Scientist: The target is a PemK/MazF family toxin from Holdemania, part of a type II toxin-antitoxin system.

Target sequence: MKNNLMLERPALNLSPIYSEDPSLKEQWGAYLSLKEEEFSALSVRQAHCHLVSEANWLNRKDARSCVQLGVKAKIGDICYIDFGQAYLNEAGFQHFGVILSFCNGKAFVVPMTSNPATYKMAYDPVECPNGRRHLMRIGLIEGMKKESVLFLNDCKYINTARIIDVKATIPENSALFRHIVNRVKECLML

Starting minibinder: GIDFSKMNIAELVTFINKLPIDNDVDMDPDDDDSEEGSWGSLSEEQLAELFQALSELAEKLKEYYR

Here is the predicted structure of the unmutated complex.
């Protein structure tokens, strides 16, 4: 069983900035010790993804959009995105994603992967008709090096400051882009 | 080679982010990742640089939070 994080209640002064209260430094130390213990149980890959994500967050969390970070993104772009810490069965940390739309400054994205095991499980009407319907094979996109799969049930709005780089584009007027949108709509109506 | 100890957190993560992206790390717990499916397309030199940069990033993050 993992240890629970035990945070002490603030004593009598509820207003100060956390780091300015000397009585709370011990809480920070305890938190760091628990975090180190948690990291010791991660695989090397998991720990590295977490470290990279922490650095991305520190550098980007206060930006209003990717434009402030020198990144230009548009509908249909396949972007390298730091999704951050995720729960079980969520696409987390660094993944590619496809921008489907913008709404009030946020991008609606579909996470994707080139993992061969995930690709094998993905529904395809010819090659894998009993595959998982929340996964959509999109093949090899020009500019990408590997065939890709979309996590249709993990779509979300993001602050575009999470976008690290733009790698490729699925043109908005393409049949593939329309098919992706239709498959996302189907997932939402289930 | 590259002296990662002279880089700050932002420079380290920028370097790591520029490595070949077809090397997705899939953190989905339902997947049984193989080494071939994760970092298999990186050259030995790129793997060595990745590990050095990640090691230095870990040290810089530790110092940042102390």
């Amino acid at each position: 069983m993992k240890n629970n994080l035990m945070l002490e209640r603030p004593a009598l002064n509820l207003s100060p900035i956390y780091s300015e209260d000397p009585s709370l430094k011990e809480q920070w130390g305890a938190y760091l010790s628990l975090k180190e213990e948690e990291f010791s149980a991660l695989s090397v890959r998991q720990a590295h993804c977490h470290l990279v994500s922490e650095a991305n967050w520190l550098n980007r969390k206060d930006a209003r959009s990717c434009v402030q970070l020198g990144v230009k993104a548009k509908i249909g772009d396949i972007c390298y995105i730091d999704f951050g810490q995720a729960y079980l069965n969520e696409a987390g940390f660094q993944h590619f994603g496809v921008i489907l739309s913008f709404c009030n400054g946020k991008a609606f994205v579909v996470p994707m992967t080139s993992n061969p095991a995930t690709y094998k499980m993905a529904y395809d009407p010819v090659e894998c008709p009993n595959g998982r319907r929340h996964l959509m094979r999109i093949g090899l996109i020009e500019g990408m090096k590997k065939e890709s799969v979309l996590f249709l049930n993990d779509c979300k709005y993001i602050n575009t400051a999470r976008i690290i780089d733009v790698k490729a584009t699925i043109p908005e007027n393409s049949a593939l882009f329309r098919h992706i949108v239709n498959r996302v709509k189907e997932c939402l109506m289930l | 080679g590259i002296d990662f100890s002279k880089m700050n957190i932002a420079e380290l993560v920028t370097f790591i982010n520029k490595l070949p992206i077809d090397n997705d790390v899939d953190m989905d717990p339902d997947d049984d990742d193989s080494e071939e499916g994760s970092w298999g397309s990186l050259s030995e030199e790129q793997l060595a640089e990745l590990f050095q940069a990640l090691s230095e990033l870990a040290e810089k993050l530790k110092e940042y939070y102390r």

How does the binder sit?

Colleague: Its two helices lie against the target helix running from Val44 to Asn59, mostly through hydrophobic side chains. The long loop between them reaches the target's Phe96, Ser114 and Thr118. All structures and outcomes here are computed rather than measured. Each variant is compared with the parent, the best design so far.

Scientist: Are the binder mutations alanine 10 to asparagine, aspartate 24 to asparagine and aspartate 26 to glutamine likely to make it stickier?

Colleague: No, likely unchanged. Asn10 rests on the target's Asn59, while Asn24 and Gln26 trade the aspartates' contacts with target Phe96, Ser114 and Thr118 for Asn115. The exchanges may cancel, and the parent stays.

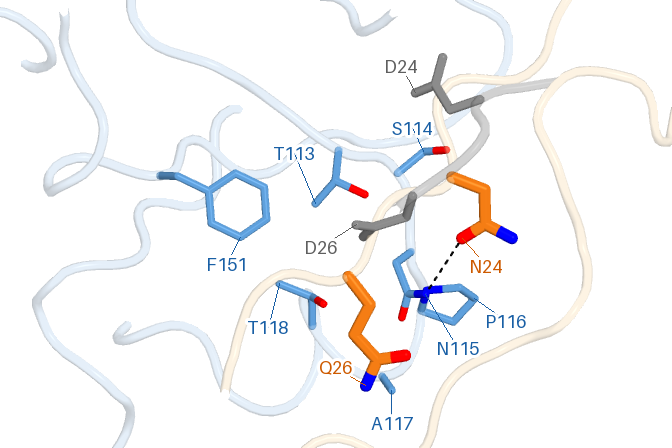
Aspartate 24 to asparagine and aspartate 26 to glutamine near target Ser114, Asn115 and Thr118, with old side chains gray, new ones orange and target residues blue. These views use one predicted model apiece and draw its polar contacts as dashes; the text goes by what most predictions agree on, which may be fewer bonds.

Scientist: Are valine 13 to glutamate, asparagine 17 to arginine and aspartate 33 to asparagine harmful or helpful?

Colleague: Harmful, by prediction, with no reliable placement of the binder. In the parent's first helix, Val13 covers target Ala55 and Asn17 hydrogen-bonds to target Asn56; loop residue Asp33 has no lasting partner. Burying new charges could be costly, but no mutation is isolated.

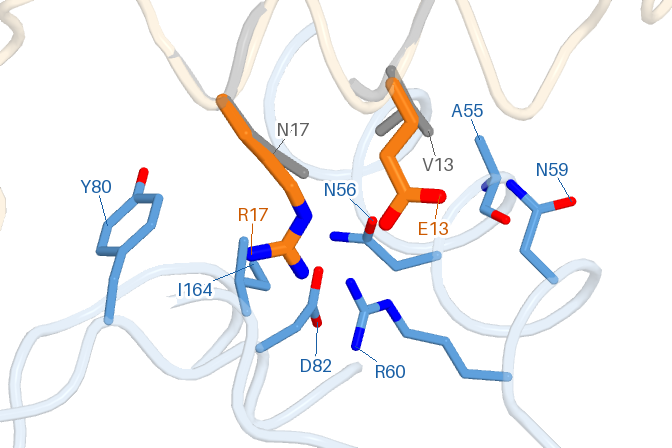
Valine 13 to glutamate and asparagine 17 to arginine, overlaid on the parent's pose near target Ala55, Asn56 and Ile164.

Scientist: Say we engineer glutamate 35 to glycine into the loop. Gain, loss, or no real change?

Colleague: No real change is predicted. Glu35 only grazes the target's Arg45, as does glycine, so the side chain seems to contribute little. The parent stands.

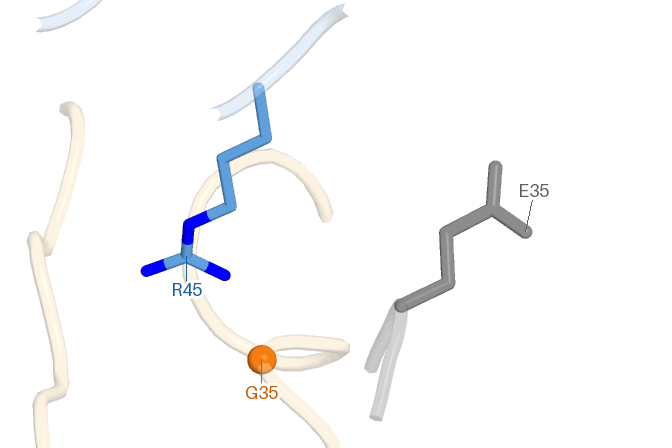
Glutamate 35 to glycine beside target Arg45.

Scientist: Is leucine 57 to methionine likely to make it stickier?

Colleague: No, likely less sticky, and the pose becomes uncertain. Leu57, in the second helix, nestles against target Leu51 and Ala55. Methionine is also hydrophobic, so leucine's branched shape may matter.

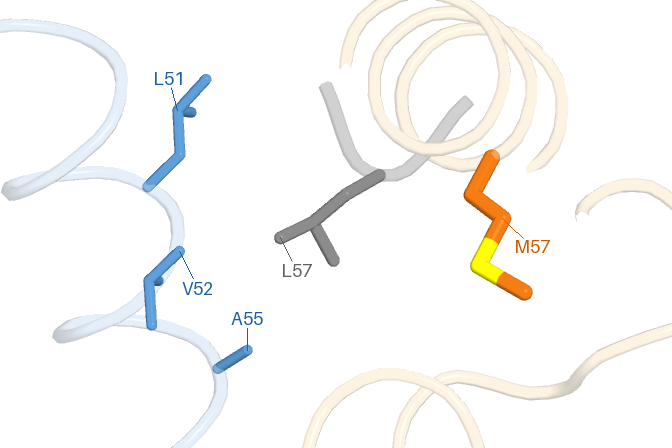
Leucine 57 to methionine, overlaid on the parent's pose by target Leu51, Val52 and Ala55.

Scientist: Does tyrosine 65 to methionine harm or help the complex?

Colleague: It is predicted to harm it, again leaving no dependable pose. Tyr65, ending the second helix, lies against target Trp28 and Glu54 and hydrogen-bonds to the glutamate. Methionine has neither ring nor hydroxyl, which plausibly explains the loss.

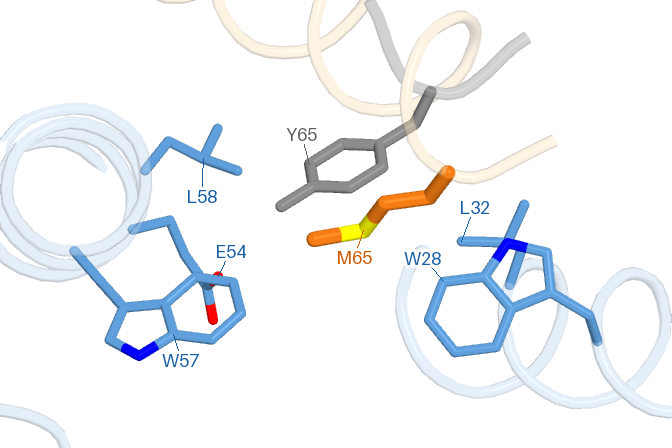
Tyrosine 65 to methionine near target Trp28, Glu54 and Leu58.

Scientist: Suppose we put in leucine 54 to threonine. Gain, loss, or no real change?

Colleague: A predicted gain, making this the new parent. Leucine simply leans on the target's His48; threonine keeps that contact and adds a hydrogen bond, so a small polar group appears to suit the imidazole. The binder's Leu50 also meets His48 as Phe51 leaves it.

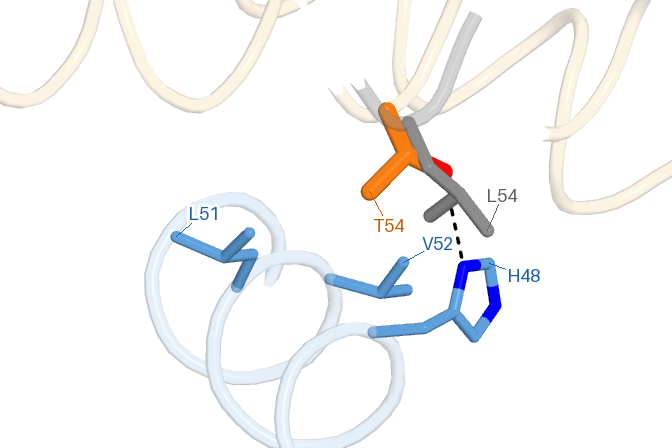
Leucine 54 to threonine beside target His48, Leu51 and Val52.

Scientist: Would valine 25 to isoleucine, serine 34 to isoleucine and tyrosine 64 to glutamate make it stickier?

Colleague: No, likely far less sticky, with no trustworthy pose. In the parent, Val25 contacts target His95 and Thr113, Ser34 skims target Asn115, and Tyr64 covers target Leu58. A charge against that leucine looks unfavorable, though the loop mutations could also contribute.

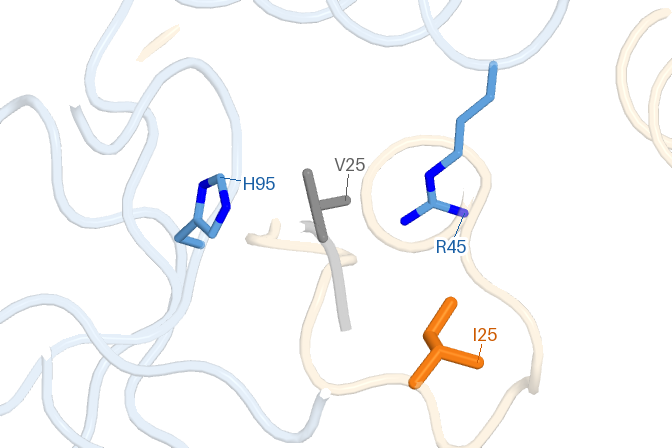
Valine 25 to isoleucine, overlaid on the parent's pose near target Arg45 and His95.

Scientist: Are isoleucine 9 to methionine, aspartate 30 to isoleucine and aspartate 31 to glutamine harmful or helpful?

Colleague: Harmful, in the predictions. Met9 keeps target Ala55 and adds Leu58, but Ile30 forfeits a salt bridge to target Arg132, and Gln31 slips off target Ala117 and Met121. The loop's losses may outweigh the extra packing.

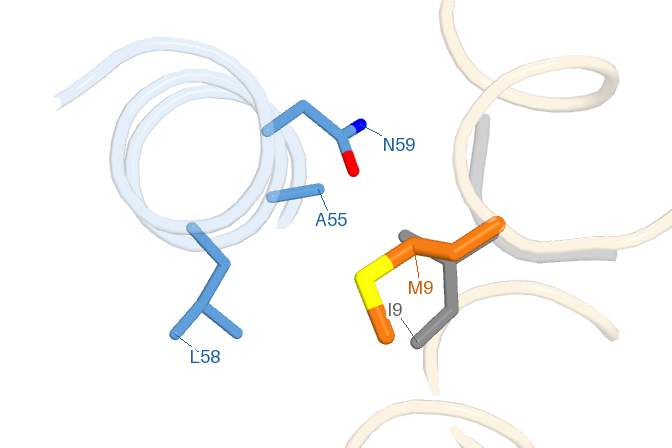
Isoleucine 9 to methionine near target Ala55, Leu58 and Asn59.

Scientist: Take alanine 10 to leucine, aspartate 22 to glutamate and methionine 27 to phenylalanine. Gain or loss, or neither?

Colleague: A computed gain, and all three carry forward. The binder shifts. Leu10 settles on target Asn59, which alanine scarcely reached, and Glu22 pairs with target Lys145 instead of Lys146. Phe27 keeps target Ala91 and Phe151, exchanging Asn89 and Glu90 for His95 and Thr113. Fuller packing may help, but the credit is shared.

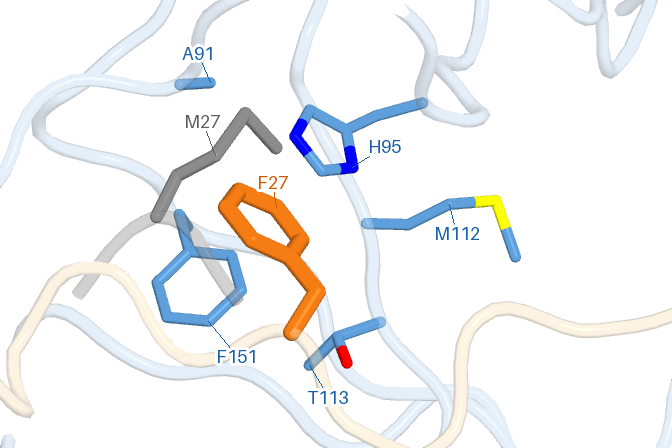
Methionine 27 to phenylalanine among target Ala91, His95, Thr113 and Phe151.

Scientist: Are isoleucine 9 to asparagine, glutamate 22 to methionine and phenylalanine 27 to tyrosine likely to make it stickier?

Colleague: No, likely much less sticky. The pose moves, and Asn9 loses target Ala55. Met22 gives up the salt bridge to target Lys145 for Arg45 and Phe96, while Tyr27 leaves target His95 and Thr113 for Asn89 and Glu90. Any of these could be responsible.

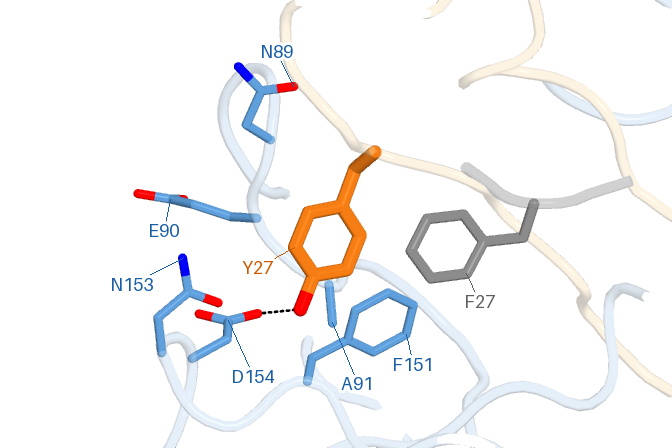
Phenylalanine 27 to tyrosine near target Asn89, Glu90, Ala91 and Phe151.

Scientist: Is aspartate 26 to glutamate harmful or helpful?

Colleague: Harmful, as modelled. Asp26 only brushes target Arg45 and Asn115, and glutamate finds no lasting partner, so its own contacts explain little. The cost may come from a shift that pulls binder Ile21 off target Tyr80 and binder Asn23 off target Ser114 and Lys145.

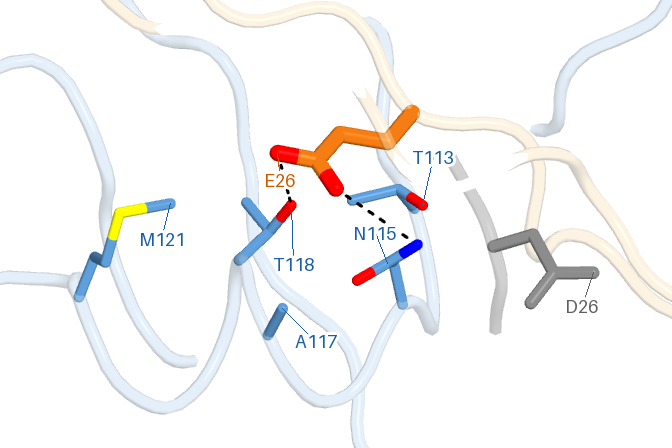
Aspartate 26 to glutamate near target Thr113, Asn115 and Thr118.

Scientist: Say we engineer leucine 10 to phenylalanine, aspartate 30 to phenylalanine and tryptophan 39 to serine. Gain, loss, or no real change?

Colleague: A large predicted loss, with no convincing pose. The parent's Leu10 meets target Asn59, Asp30 bonds to target Arg132 and His134, and Trp39 lies across target Arg45 and His48. Removing both a charge pair and a broad ring probably hurts, though their effects can't be separated.

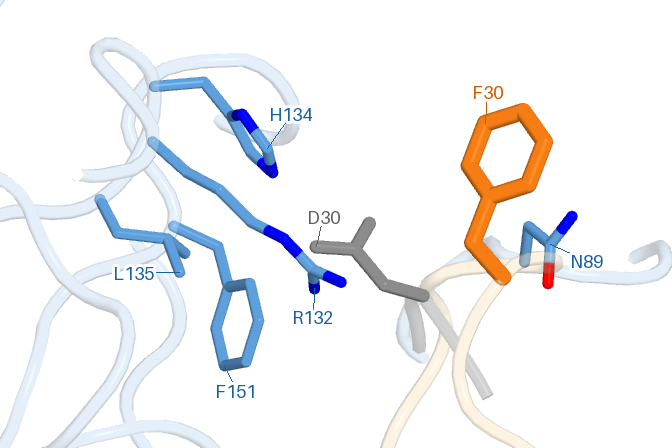
Aspartate 30 to phenylalanine, overlaid on the parent's pose near target Arg132 and His134.

Scientist: Is proline 20 to alanine likely to make it stickier?

Colleague: Yes, likely far stickier, and it becomes the parent. Pro20, late in the first helix, has no stable contact, whereas alanine sits against target Tyr80. The binder repositions: Glu22 swaps its salt bridge with target Lys145 for a backbone hydrogen bond, and Asp24 engages target Met144 and Lys145. Alanine restores a backbone NH and frees the chain, which may allow this fit.

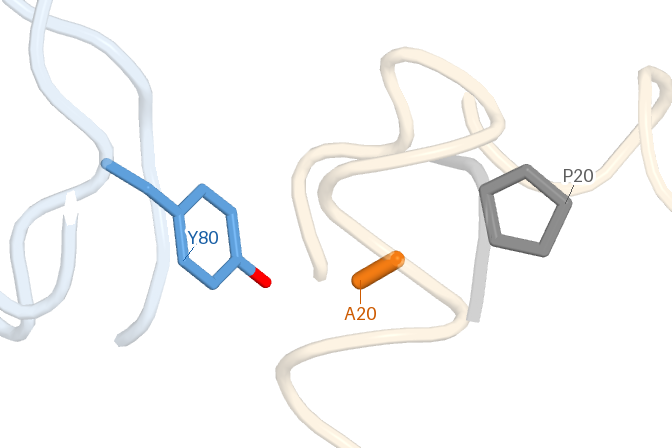
Proline 20 to alanine beside target Tyr80.

Scientist: Does aspartate 24 to glutamate harm or help?

Colleague: Neither; it is predicted to be roughly neutral, so aspartate stays. Both acids form a salt bridge with target Lys167 and hydrogen-bond to the backbone of Lys145 and Lys146. Glutamate adds target Phe96, but binder Ser38 and Ser41 lose target Lys146, perhaps offsetting that.

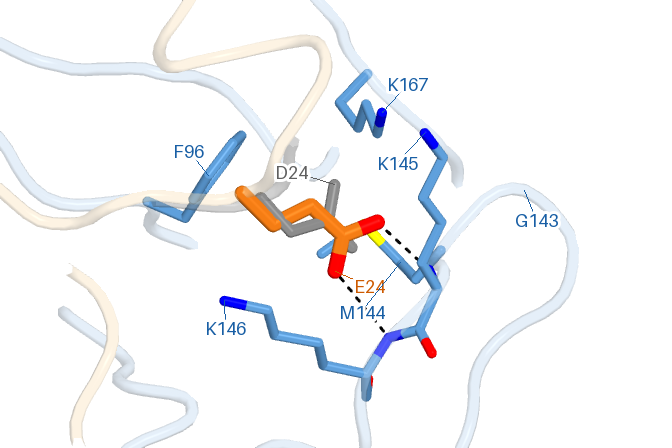
Aspartate 24 to glutamate among target Phe96, Lys145, Lys146 and Lys167.

Scientist: With aspartate 32 to glutamate, is it gain, loss, or no real change?

Colleague: No real change is expected, and the parent holds. Aspartate hardly reaches target Arg45, and glutamate merely skims that and Ser43. The extra length apparently buys nothing in this part of the loop.

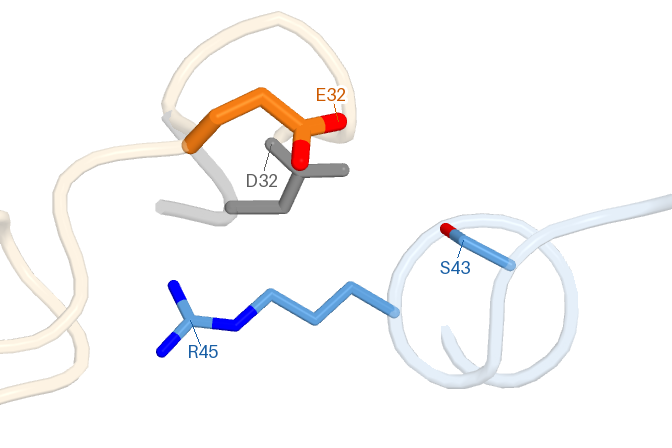
Aspartate 32 to glutamate near target Ser43 and Arg45.

Scientist: Would leucine 57 to proline make it stickier?

Colleague: No, likely far less sticky. Leu57 fits against target Leu51, Val52 and Ala55, and proline holds none of them. It probably distorts the helix too. Together with the methionine variant, this suggests a close fit for leucine.

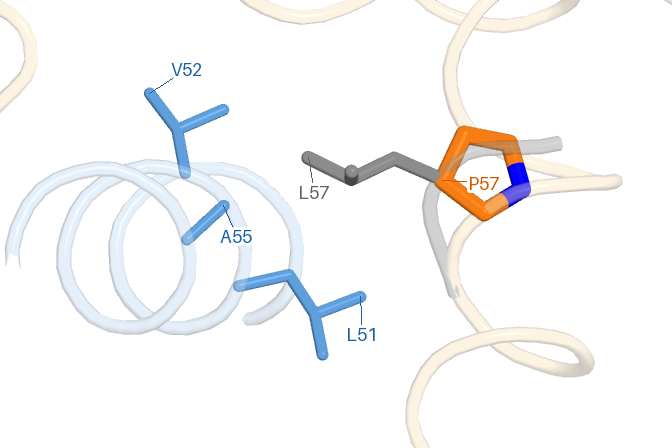
Leucine 57 to proline opposite target Leu51, Val52 and Ala55.

Scientist: Which design comes out best overall?

Colleague: The one combining leucine 54 to threonine, alanine 10 to leucine, aspartate 22 to glutamate, methionine 27 to phenylalanine and proline 20 to alanine. It is predicted to bind far better than the start, with a confidently modelled interface.

Final sequence: GIDFSKMNILELVTFINKLAIENDVDFDPDDDDSEEGSWGSLSEEQLAELFQATSELAEKLKEYYR

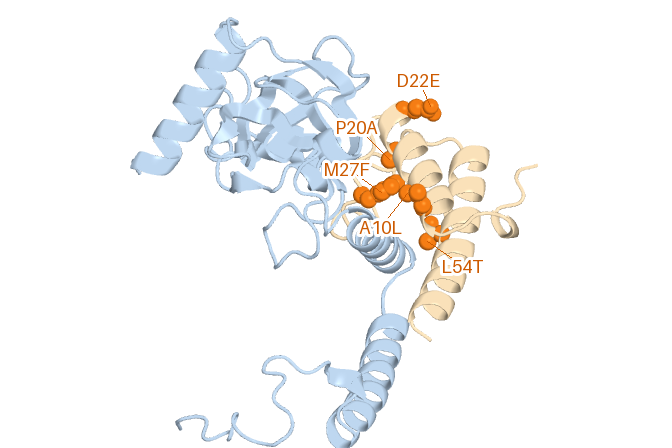
The final complex, with the target pale blue, the binder pale orange and side chains that differ from the start as orange spheres.

Scientist: What does this target want from a binder?

Colleague: The predictions favor hydrophobic cover for the target helix around Leu51, Val52, Ala55 and Leu58, supplied by binder Ile9, Val13, Ile16, Leu57, Leu61 and Tyr64. Polar partners border that patch: binder Thr54 for target His48, Asn17 for Asn56, and Tyr65 for Glu54. Small, helix-friendly alanine suits binder position 20, against target Tyr80.

In the loop, binder position 24 accepts either acid beside target Lys145, Lys146 and Lys167. Binder Asp26 ends up bonded to target Thr113, Phe27 against target His48 and Gln94, and Trp39 across target Arg45 and His48. Binder positions 32 and 35 seem to matter little.

The predictions argue against proline at binder positions 20 or 57, methionine at 57 or 65, and glutamate at 26. Less certainly, because those mutations come in groups, they discourage putting polar or charged groups on the hydrophobic face and removing the loop's charged or aromatic contacts.